# Antibody interface edits against a clostridial regulator

An arginine on a helix of the target, a predicted transcriptional regulator from Clostridia, stood out in the starting complex: the antibody's CDR-H3 loop met it through both packing and backbone hydrogen bonds. Lysines and tyrosines made up much of the surrounding site.

Target sequence: MISYKPLFETMSAKGITSYALFKKGFPKATYYSIRKGNSVSTNTINQLCKILKCSVSDIIEYVEDEE

Starting Fv: VH: EVQLVESGGGLVQPGGSLRLSCVASGLTISNYAMSWVRQAPGKGLEWVSAISGSGGSTYYSDSVKGRFTISRDSSMNTLYLQMDSLRVEDTAVYFCARMFDFFDDPYYDSDPDRDYWGQGTLVTVSS VL: QSVVTQPPSVSAAPGQKVTISCSGGSFNDDRYSVSWYQQLPGTAPKLLIYDYKYRASGIPDRFSGSKSGTSATLDITGLQTGDEADYYCGTLDYVLKTLVFGGGTKLTVL

Predicted starting complex, target first:
């Protein structure tokens, strides 16, 4: 599965809150969808990389499914 | 699956101290903002304190600042509330909670958009 | 510290609609978030709605939330006797890192 754990670690390491994301135009609905583990478009990943000034590996990672 | 279990409540005299514990299972508390919320008998909810998942920043309501200390032990997966200089108005059921949209702390694994609450532990401050 | 006001009680018959208000906030910017909680007698609170309008996991769509500039509202349609509970709004201030609950609203069905 694709995990967003790197995103939250990157935000924490940079001291960037979800409130700061929203002020930079990131949609609240998309943020809550990410928190639930739902998939997003690559355009969303591009937007996060721009805002957070990071690479794709700082946003998402592949985790082997246990099922 | 997720369970939060509070303990440490009891009867104490004004000026006394208590430490509340909240043991979590099915949830790694250091990944989330955790909160204490209290409810005096027959009254409404009052937020008391929170600790962020990332960095361990602590926050307090004005009614408890300087008297209460929130902390956690990640190895024990346990949240604490140290309550000092207790007053009669601190009498309440104290709940441990993980609230989904709370304190803008992004450090967590993906989860359903729900909260988790313990059953509460009663603190009675009476002479 | 924000102070928000809820009506102390509301009532309606089964199948009808109620609206519970959370008034006195400034809800027109991203600084604030309002959540709604249901507390059945003798139980811990349960999240119904977060950030004004998003339903929590497992909450039926007969519960809905909305906001205006000074008020947030919870609507409950198709009332059931099991909806008899206390309802709280909780206002989160992302700048001050505080949470303030309204005084609660007791819903009586029938």
């Amino acid at each position: 599965m694709i995990s967003y754990k790197p995103l939250f670690e990157t935000m924490s390491a940079k001291g960037i809150t979800s409130y700061a994301l929203f002020k930079k135009g990131f949609p609240k609905a998309t943020y809550y969808s990410i928190r639930k583990g739902n998939s997003v478009s690559t355009n969303t990943i591009n937007q996060l990389c721009k805002i957070l000034k990071c690479s794709v590996s700082d946003i998402i990672e592949y985790v082997e499914d246990e099922e | 699956e997720v369970q939060l279990v509070e303990s440490g409540g009891g009867l104490v005299q004004p000026g006394g101290s208590l430490r509340l514990s909240c043991v979590a299972s099915g949830l790694t508390i250091s990944n989330y903002a955790m909160s204490w919320v209290r409810q005096a008998p027959g009254k409404g909810l009052e937020w008391v304190s929170a600790i962020s998942g990332s960095g361990g920043s602590t926050y307090y309501s004005d009614s408890v600042k300087g008297r209460f200390t929130i902390s956690r032990d990640s190895s024990m997966n346990t949240l604490y509330l140290q309550m000092d200089s207790l007053r009669v108005e601190d009498t309440a059921v104290y709940f441990c909670a993980r609230m989904f949209d709370f304190f803008d702390d992004p450090y967590y694994d993906s989860d359903p958009d729900r909260d988790y609450w313990g059953q509460g532990t009663l603190v009675t401050v009476s002479s | 510290q924000s102070v928000v006001t809820q009506p102390p009680s509301v009532s309606a018959a089964p199948g009808q609609k109620v609206t519970i208000s959370c008034s006195g906030g400034s809800f027109n910017d991203d600084r604030y978030s309002v959540s709604w909680y249901q507390q059945l007698p003798g139980t811990a609170p349960k999240l119904l709605i977060y950030d004004y309008k998003y339903r929590a996991s497992g909450i039926p769509d007969r519960f809905s939330g909305s906001k205006s500039g000074t008020s947030a509202t919870l609507d409950i349609t198709g009332l059931q006797t099991g909806d008899e509970a206390d309802y709280y709004c909780g206002t989160l201030d992302y700048v001050l890192k505080t949470l303030v609950f309204g005084g609660g609203t007791k819903l009586t069905v029938l």

All structures were computed, and every statement about binding is a prediction from a modeled interface, not a measurement. Antibody residues are marked VH or VL and numbered sequentially along each chain; unmarked residues belong to the target. Each mutant was made from, and compared with, the best design so far, called the baseline.

## CDR-H3 beside Arg35 and Tyr32

Changing VH Ser110 to Leu was expected to leave the complex about as stable as before, and the edit was not kept. Serine had only grazed Arg35, Lys36 and Gly37, and leucine found no lasting partner. Backbone hydrogen bonds from VH Phe100 and VH Asp111 to Arg35 disappeared without evident cost.

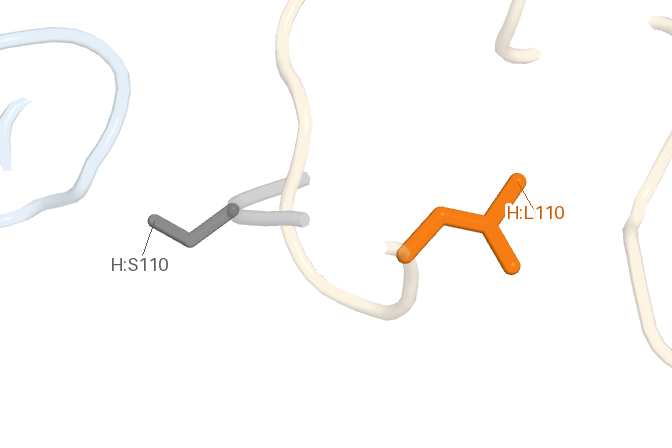
VH Ser110 to Leu, with the old binder laid onto the new pose; close-ups show old side chains gray, new ones orange and target residues blue, though none was near enough to draw here. In every panel, a dashed line is a polar contact in that particular model; the text follows the consensus of the predictions, so the two can differ.

The predicted affinity of the VH Asp101 to Ala mutant came out ahead, making it the baseline. Aspartate had rested against Tyr32 and hydrogen-bonded to it, whereas alanine made no steady contact. Stripping water from the carboxylate may have cost more than the hydrogen bond repaid.

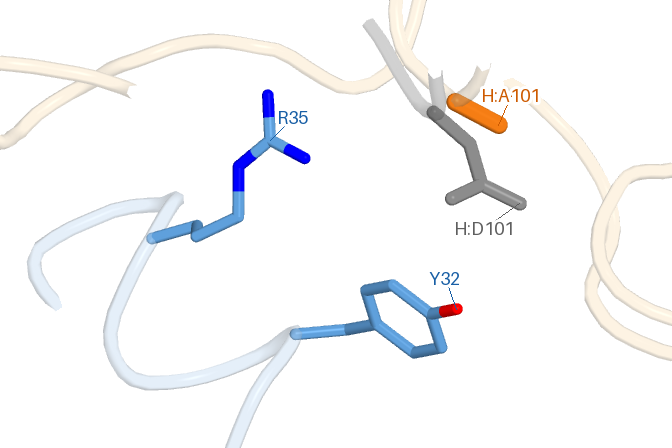
VH Asp101 to Ala, with Tyr32 and Arg35.

## CDR-L2 and CDR-H3 along the Lys28 to Lys36 helix

With VL Tyr54 changed to His, the antibody was predicted to bind far worse. This CDR-L2 tyrosine had covered Lys28, Ala29 and Tyr32. Histidine held none of them, and VL Asp51 lost its hydrogen bond to Tyr32. The smaller, more polar ring probably covered the helix poorly, and new contacts elsewhere in VL did not compensate.

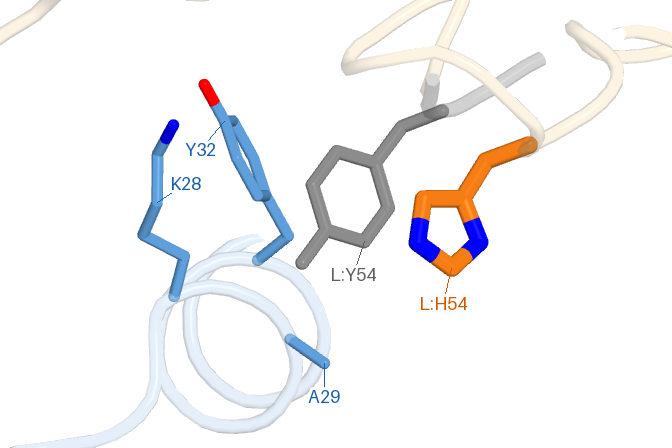
VL Tyr54 to His, with Lys28, Ala29 and Tyr32.

In the VH Phe100 to Val mutant, the modeled hold on the target was weaker. Phenylalanine had lain against Tyr32 and Arg35, with a backbone hydrogen bond to the latter. Valine, apparently too short, scarcely reached Arg35, and VH Asp111 lost its salt bridge to that arginine, although VH Asp113 gained one.

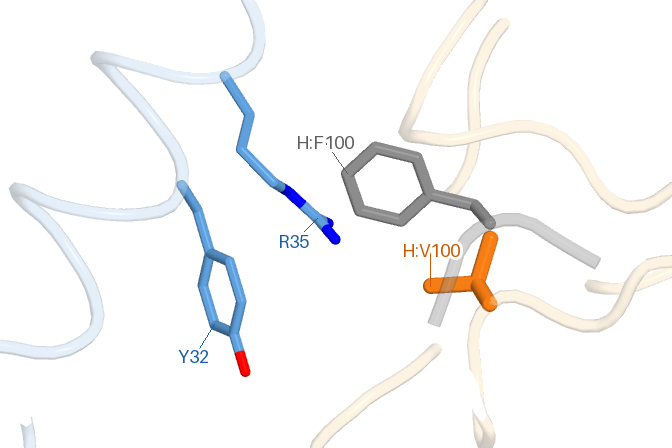
VH Phe100 to Val, with Tyr32 and Arg35.

Combining VH Phe103 to Thr, VH Asp113 to Leu and VL Lys97 to Asp gave far lower predicted affinity. The mutant could not be placed reliably on the target. VH Asp113 had formed a salt bridge with Lys36 while the other two only skimmed the surface, so losing that charge was a plausible but unisolated cause.

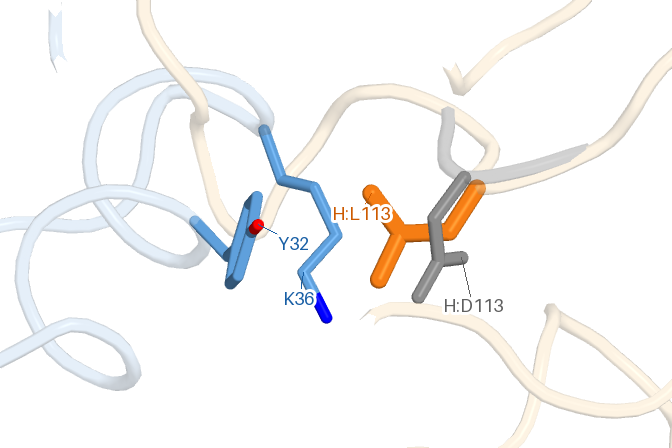
VH Asp113 to Leu, laid onto the earlier design's pose, with Tyr32 and Lys36.

Changing VH Phe100 to Trp was expected to strengthen the complex, and the edit was carried forward. Tryptophan kept the packing against Tyr32 and Arg35 and the backbone hydrogen bond. With the partners unchanged, the gain may have come from the broader indole ring, which suits stacking against arginine.

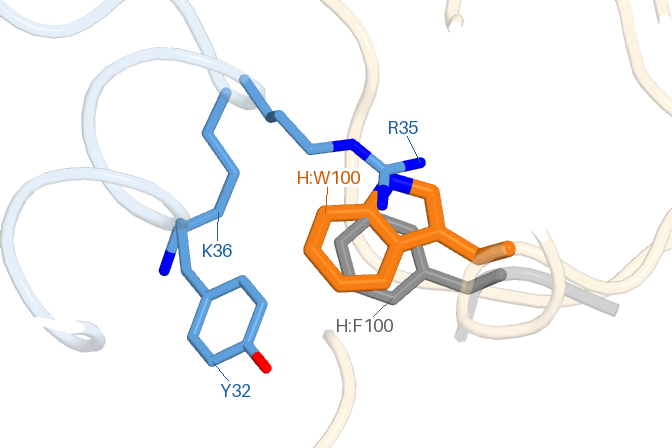
VH Phe100 to Trp, with Tyr32, Arg35 and Lys36.

The computed affinity of the VH Asp113 to Ser mutant fell far behind the baseline. The salt bridge to Lys36 gave way to a glancing contact, and VH Trp100 no longer lay against Arg35. New contacts from VH Ser110 and VH Pro112 did not offset this, suggesting that the charge pair helped position the loop.

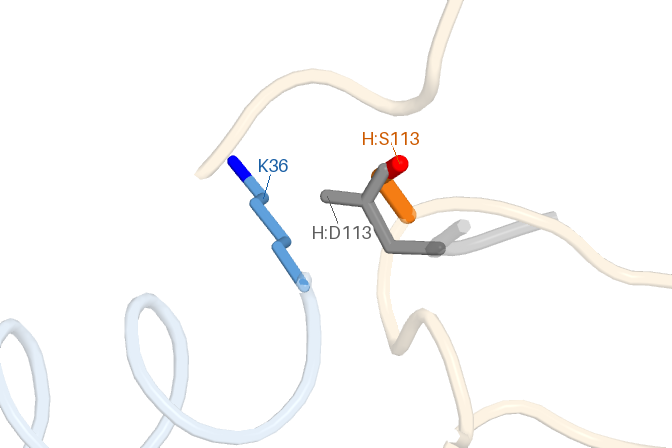
VH Asp113 to Ser, with Lys36.

As for VL Asp51 to Gly, the antibody ended up with far worse predicted binding. This CDR-L2 aspartate had formed both a salt bridge to Lys28 and a hydrogen bond to Tyr32. No dependable pose emerged with glycine, presumably because it has no side chain to supply either.

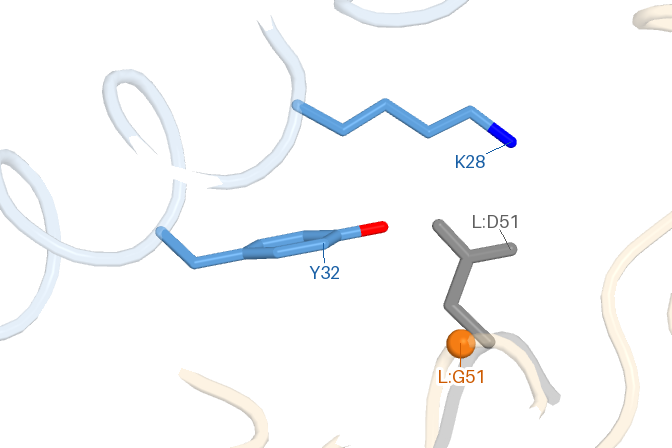
VL Asp51 to Gly, laid onto the earlier design's pose, with Lys28 and Tyr32.

## The target's N-terminal segment and basic patch

In the mutant combining VH Pro106 to Ser, VH Asp109 to Gln and VL Leu92 to Ala, the predicted hold was far weaker. The proline had sat against Phe8, and the aspartate had hydrogen-bonded to Ser3 and the backbone of Tyr4 and Lys5. Their replacements only brushed the target, while VL position 92 had no steady contact before or after. CDR-H3 may have loosened, but no single edit could be blamed.

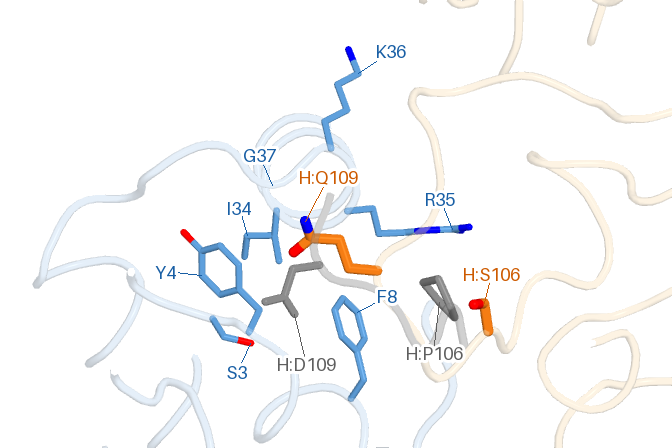
VH Asp109 to Gln and VH Pro106 to Ser, with target residues including Ser3, Tyr4, Phe8 and Arg35.

Together, VH Arg98 to Trp, VH Asp113 to Gln and VL Arg31 to Leu gave much lower computed affinity and no trustworthy pose. VH Arg98 had sat near the like-charged Arg35, and VL Arg31 had hardly reached Tyr19. Any relief of repulsion was perhaps outweighed by losing the Lys36 salt bridge, as in the serine mutant.

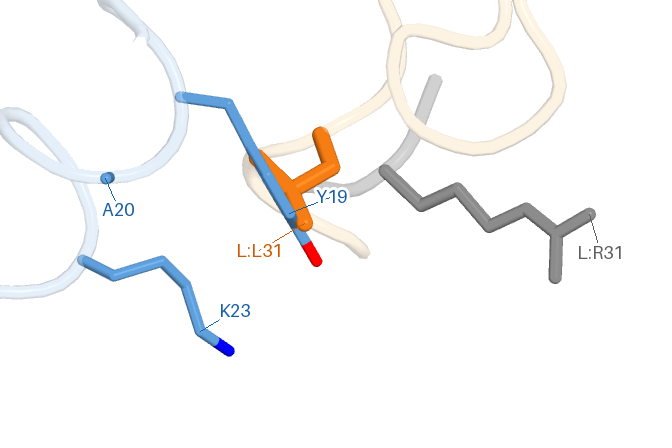
VL Arg31 to Leu, laid onto the earlier design's pose, with Tyr19, Ala20 and Lys23.

Changing VH Trp100 to Glu was expected to weaken the complex greatly. Glutamate formed a salt bridge with Arg35 but gave up the Tyr32 packing and the backbone hydrogen bond, and VH Asp109 let go of Ser3. Taken with the valine result, this suggested that aromatic surface mattered more here than complementary charge.

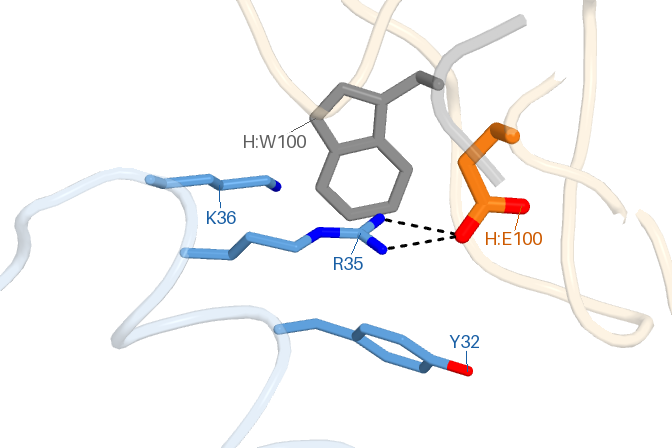
VH Trp100 to Glu, with Tyr32, Arg35 and Lys36.

## The surroundings of Tyr32 and VH positions 109 to 111

With VL Tyr50 changed to Lys, the antibody was predicted to bind far worse. This framework tyrosine had leaned against Tyr32, and the mutant's placement was uncertain. Lysine removed a ring and added positive charge near an already basic helix, either of which could have hurt.

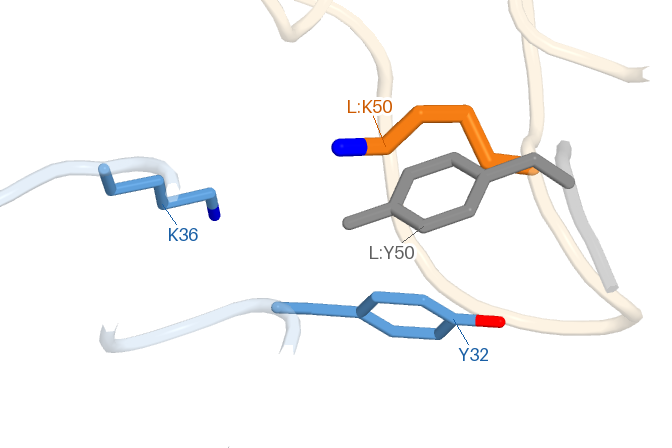
VL Tyr50 to Lys, with Tyr32 and Lys36.

The predicted affinity of the mutant carrying VH Ala101 to Met, VH Ser110 to Asn and VL Tyr94 to Ile came out ahead, and all three edits entered the baseline. Methionine restored packing against Tyr32 without the original aspartate's charge. Asparagine made a backbone-to-backbone hydrogen bond with Arg35, which serine had only grazed, and isoleucine kept the CDR-L3 contact with Tyr19. Either new contact may have helped, but the edits were not tested separately.

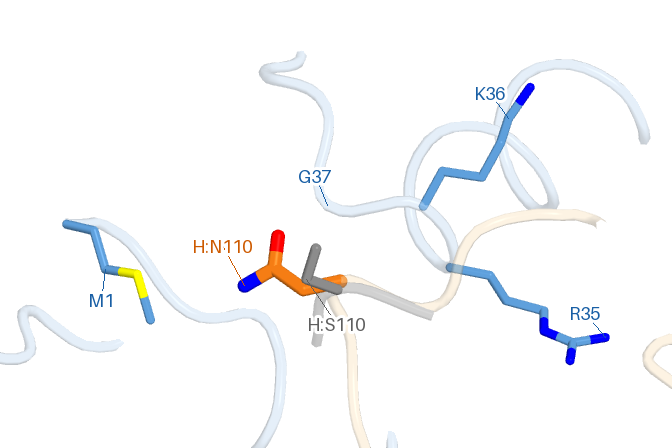
VH Ser110 to Asn, with Met1, Arg35, Lys36 and Gly37.

In the VH Asp109 to Gly mutant, the modeled hold was essentially unchanged, and the baseline retained aspartate. Glycine gave up the hydrogen bonds to Ser3 and the Tyr4 backbone, making only faint contact with Phe8 and Arg35. The contacts did not explain why this cost so little.

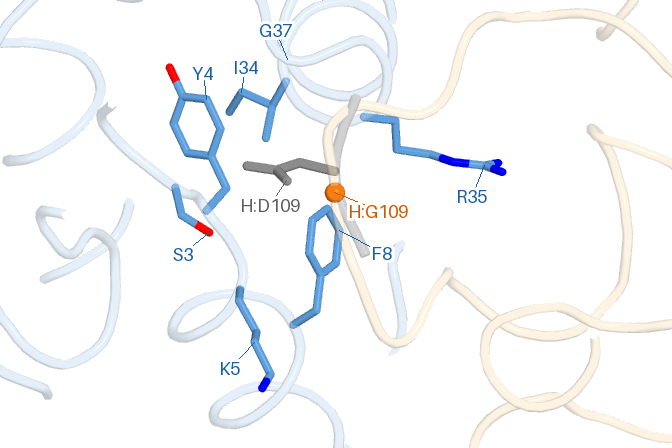
VH Asp109 to Gly, with target residues including Ser3, Tyr4, Phe8 and Arg35.

Combining VL Ser33 to Ile, VL Tyr50 to Phe and VL Asp51 to Ser gave far lower predicted affinity, with no reliable pose. VL Ser33 had been marginal to Tyr19, and phenylalanine preserved the kind of ring that had met Tyr32. Losing the aspartate's bonds to Lys28 and Tyr32 seemed the likeliest cause, given the earlier glycine edit there.

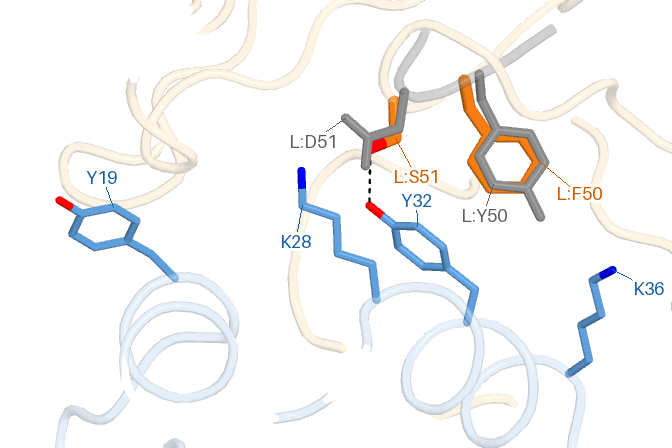
VL Asp51 to Ser and VL Tyr50 to Phe, with Tyr19, Lys28, Tyr32 and Lys36.

The edits VH Asp109 to Ser, VL Asp51 to Asn and VL Tyr54 to Trp were together expected to weaken the complex sharply. No convincing pose was found. Since VH position 109 had tolerated glycine, the VL edits were more suspect: asparagine cannot form a salt bridge with Lys28, and tryptophan might crowd Ala29 and Tyr32.

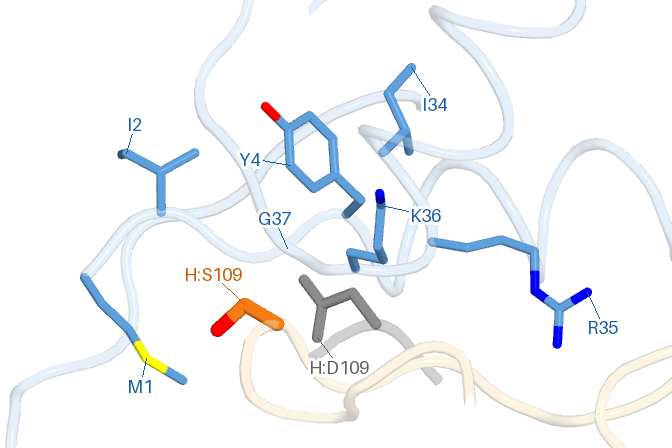
VH Asp109 to Ser, laid onto the earlier design's pose, with target residues including Ile2, Tyr4 and Arg35.

The computed affinity of the mutant with VH Asn110 to Val, VH Asp111 to Val and VL Asp51 to Tyr came out far behind, and its position on the target was unresolved. Both VH residues had made backbone hydrogen bonds to Arg35, which branched valines might distort. The edits also removed the acidic partners of Arg35 and Lys28, leaving several possible causes.

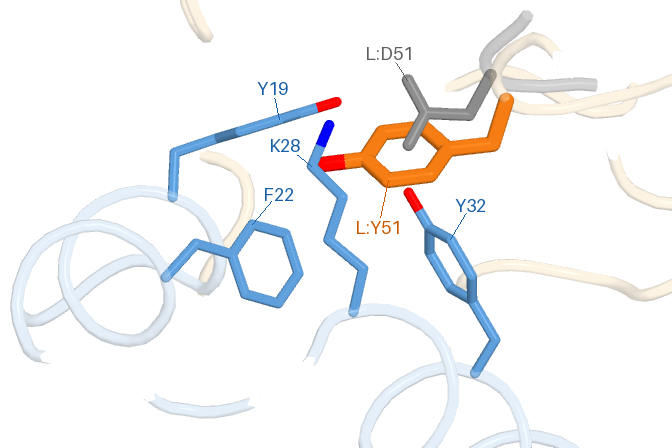
VL Asp51 to Tyr, laid onto the earlier design's pose, with Tyr19, Phe22, Lys28 and Tyr32.

## The whole interface

The best design differed from the start by VH Phe100 to Trp, VH Asp101 to Met, VH Ser110 to Asn and VL Tyr94 to Ile. It was predicted to bind far better than the starting Fv, with moderate confidence in the modeled interface.

Final Fv: VH: EVQLVESGGGLVQPGGSLRLSCVASGLTISNYAMSWVRQAPGKGLEWVSAISGSGGSTYYSDSVKGRFTISRDSSMNTLYLQMDSLRVEDTAVYFCARMWMFFDDPYYDNDPDRDYWGQGTLVTVSS VL: QSVVTQPPSVSAAPGQKVTISCSGGSFNDDRYSVSWYQQLPGTAPKLLIYDYKYRASGIPDRFSGSKSGTSATLDITGLQTGDEADYYCGTLDIVLKTLVFGGGTKLTVL

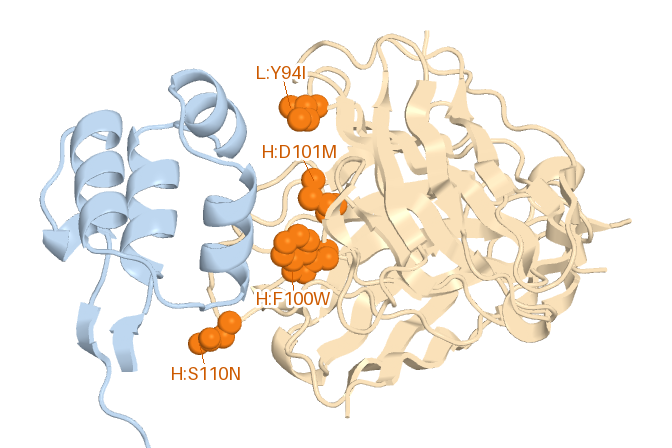
The final complex, with the target pale blue, the antibody pale orange and side chains that differ from the start as orange spheres.

The predictions favored a binder that meets the Lys28 to Lys36 helix with aromatic rings and well-placed acids. Single edits supported a large aromatic at VH 100 against Tyr32 and Arg35, tyrosines at VL 50 and VL 54 around Tyr32, and aspartates at VL 51 and VH 113 facing Lys28 and Lys36, respectively. VH 101 fared better uncharged. Support for VH Met101, VH Asn110, VH Asp111 and VL Ile94 came only from combined edits, while VH 109 and VH 110 each tolerated a substitution.

The predictions argued against neutralizing either lysine's acidic partner, or replacing the interface aromatics with smaller or charged side chains, even where a new salt bridge formed.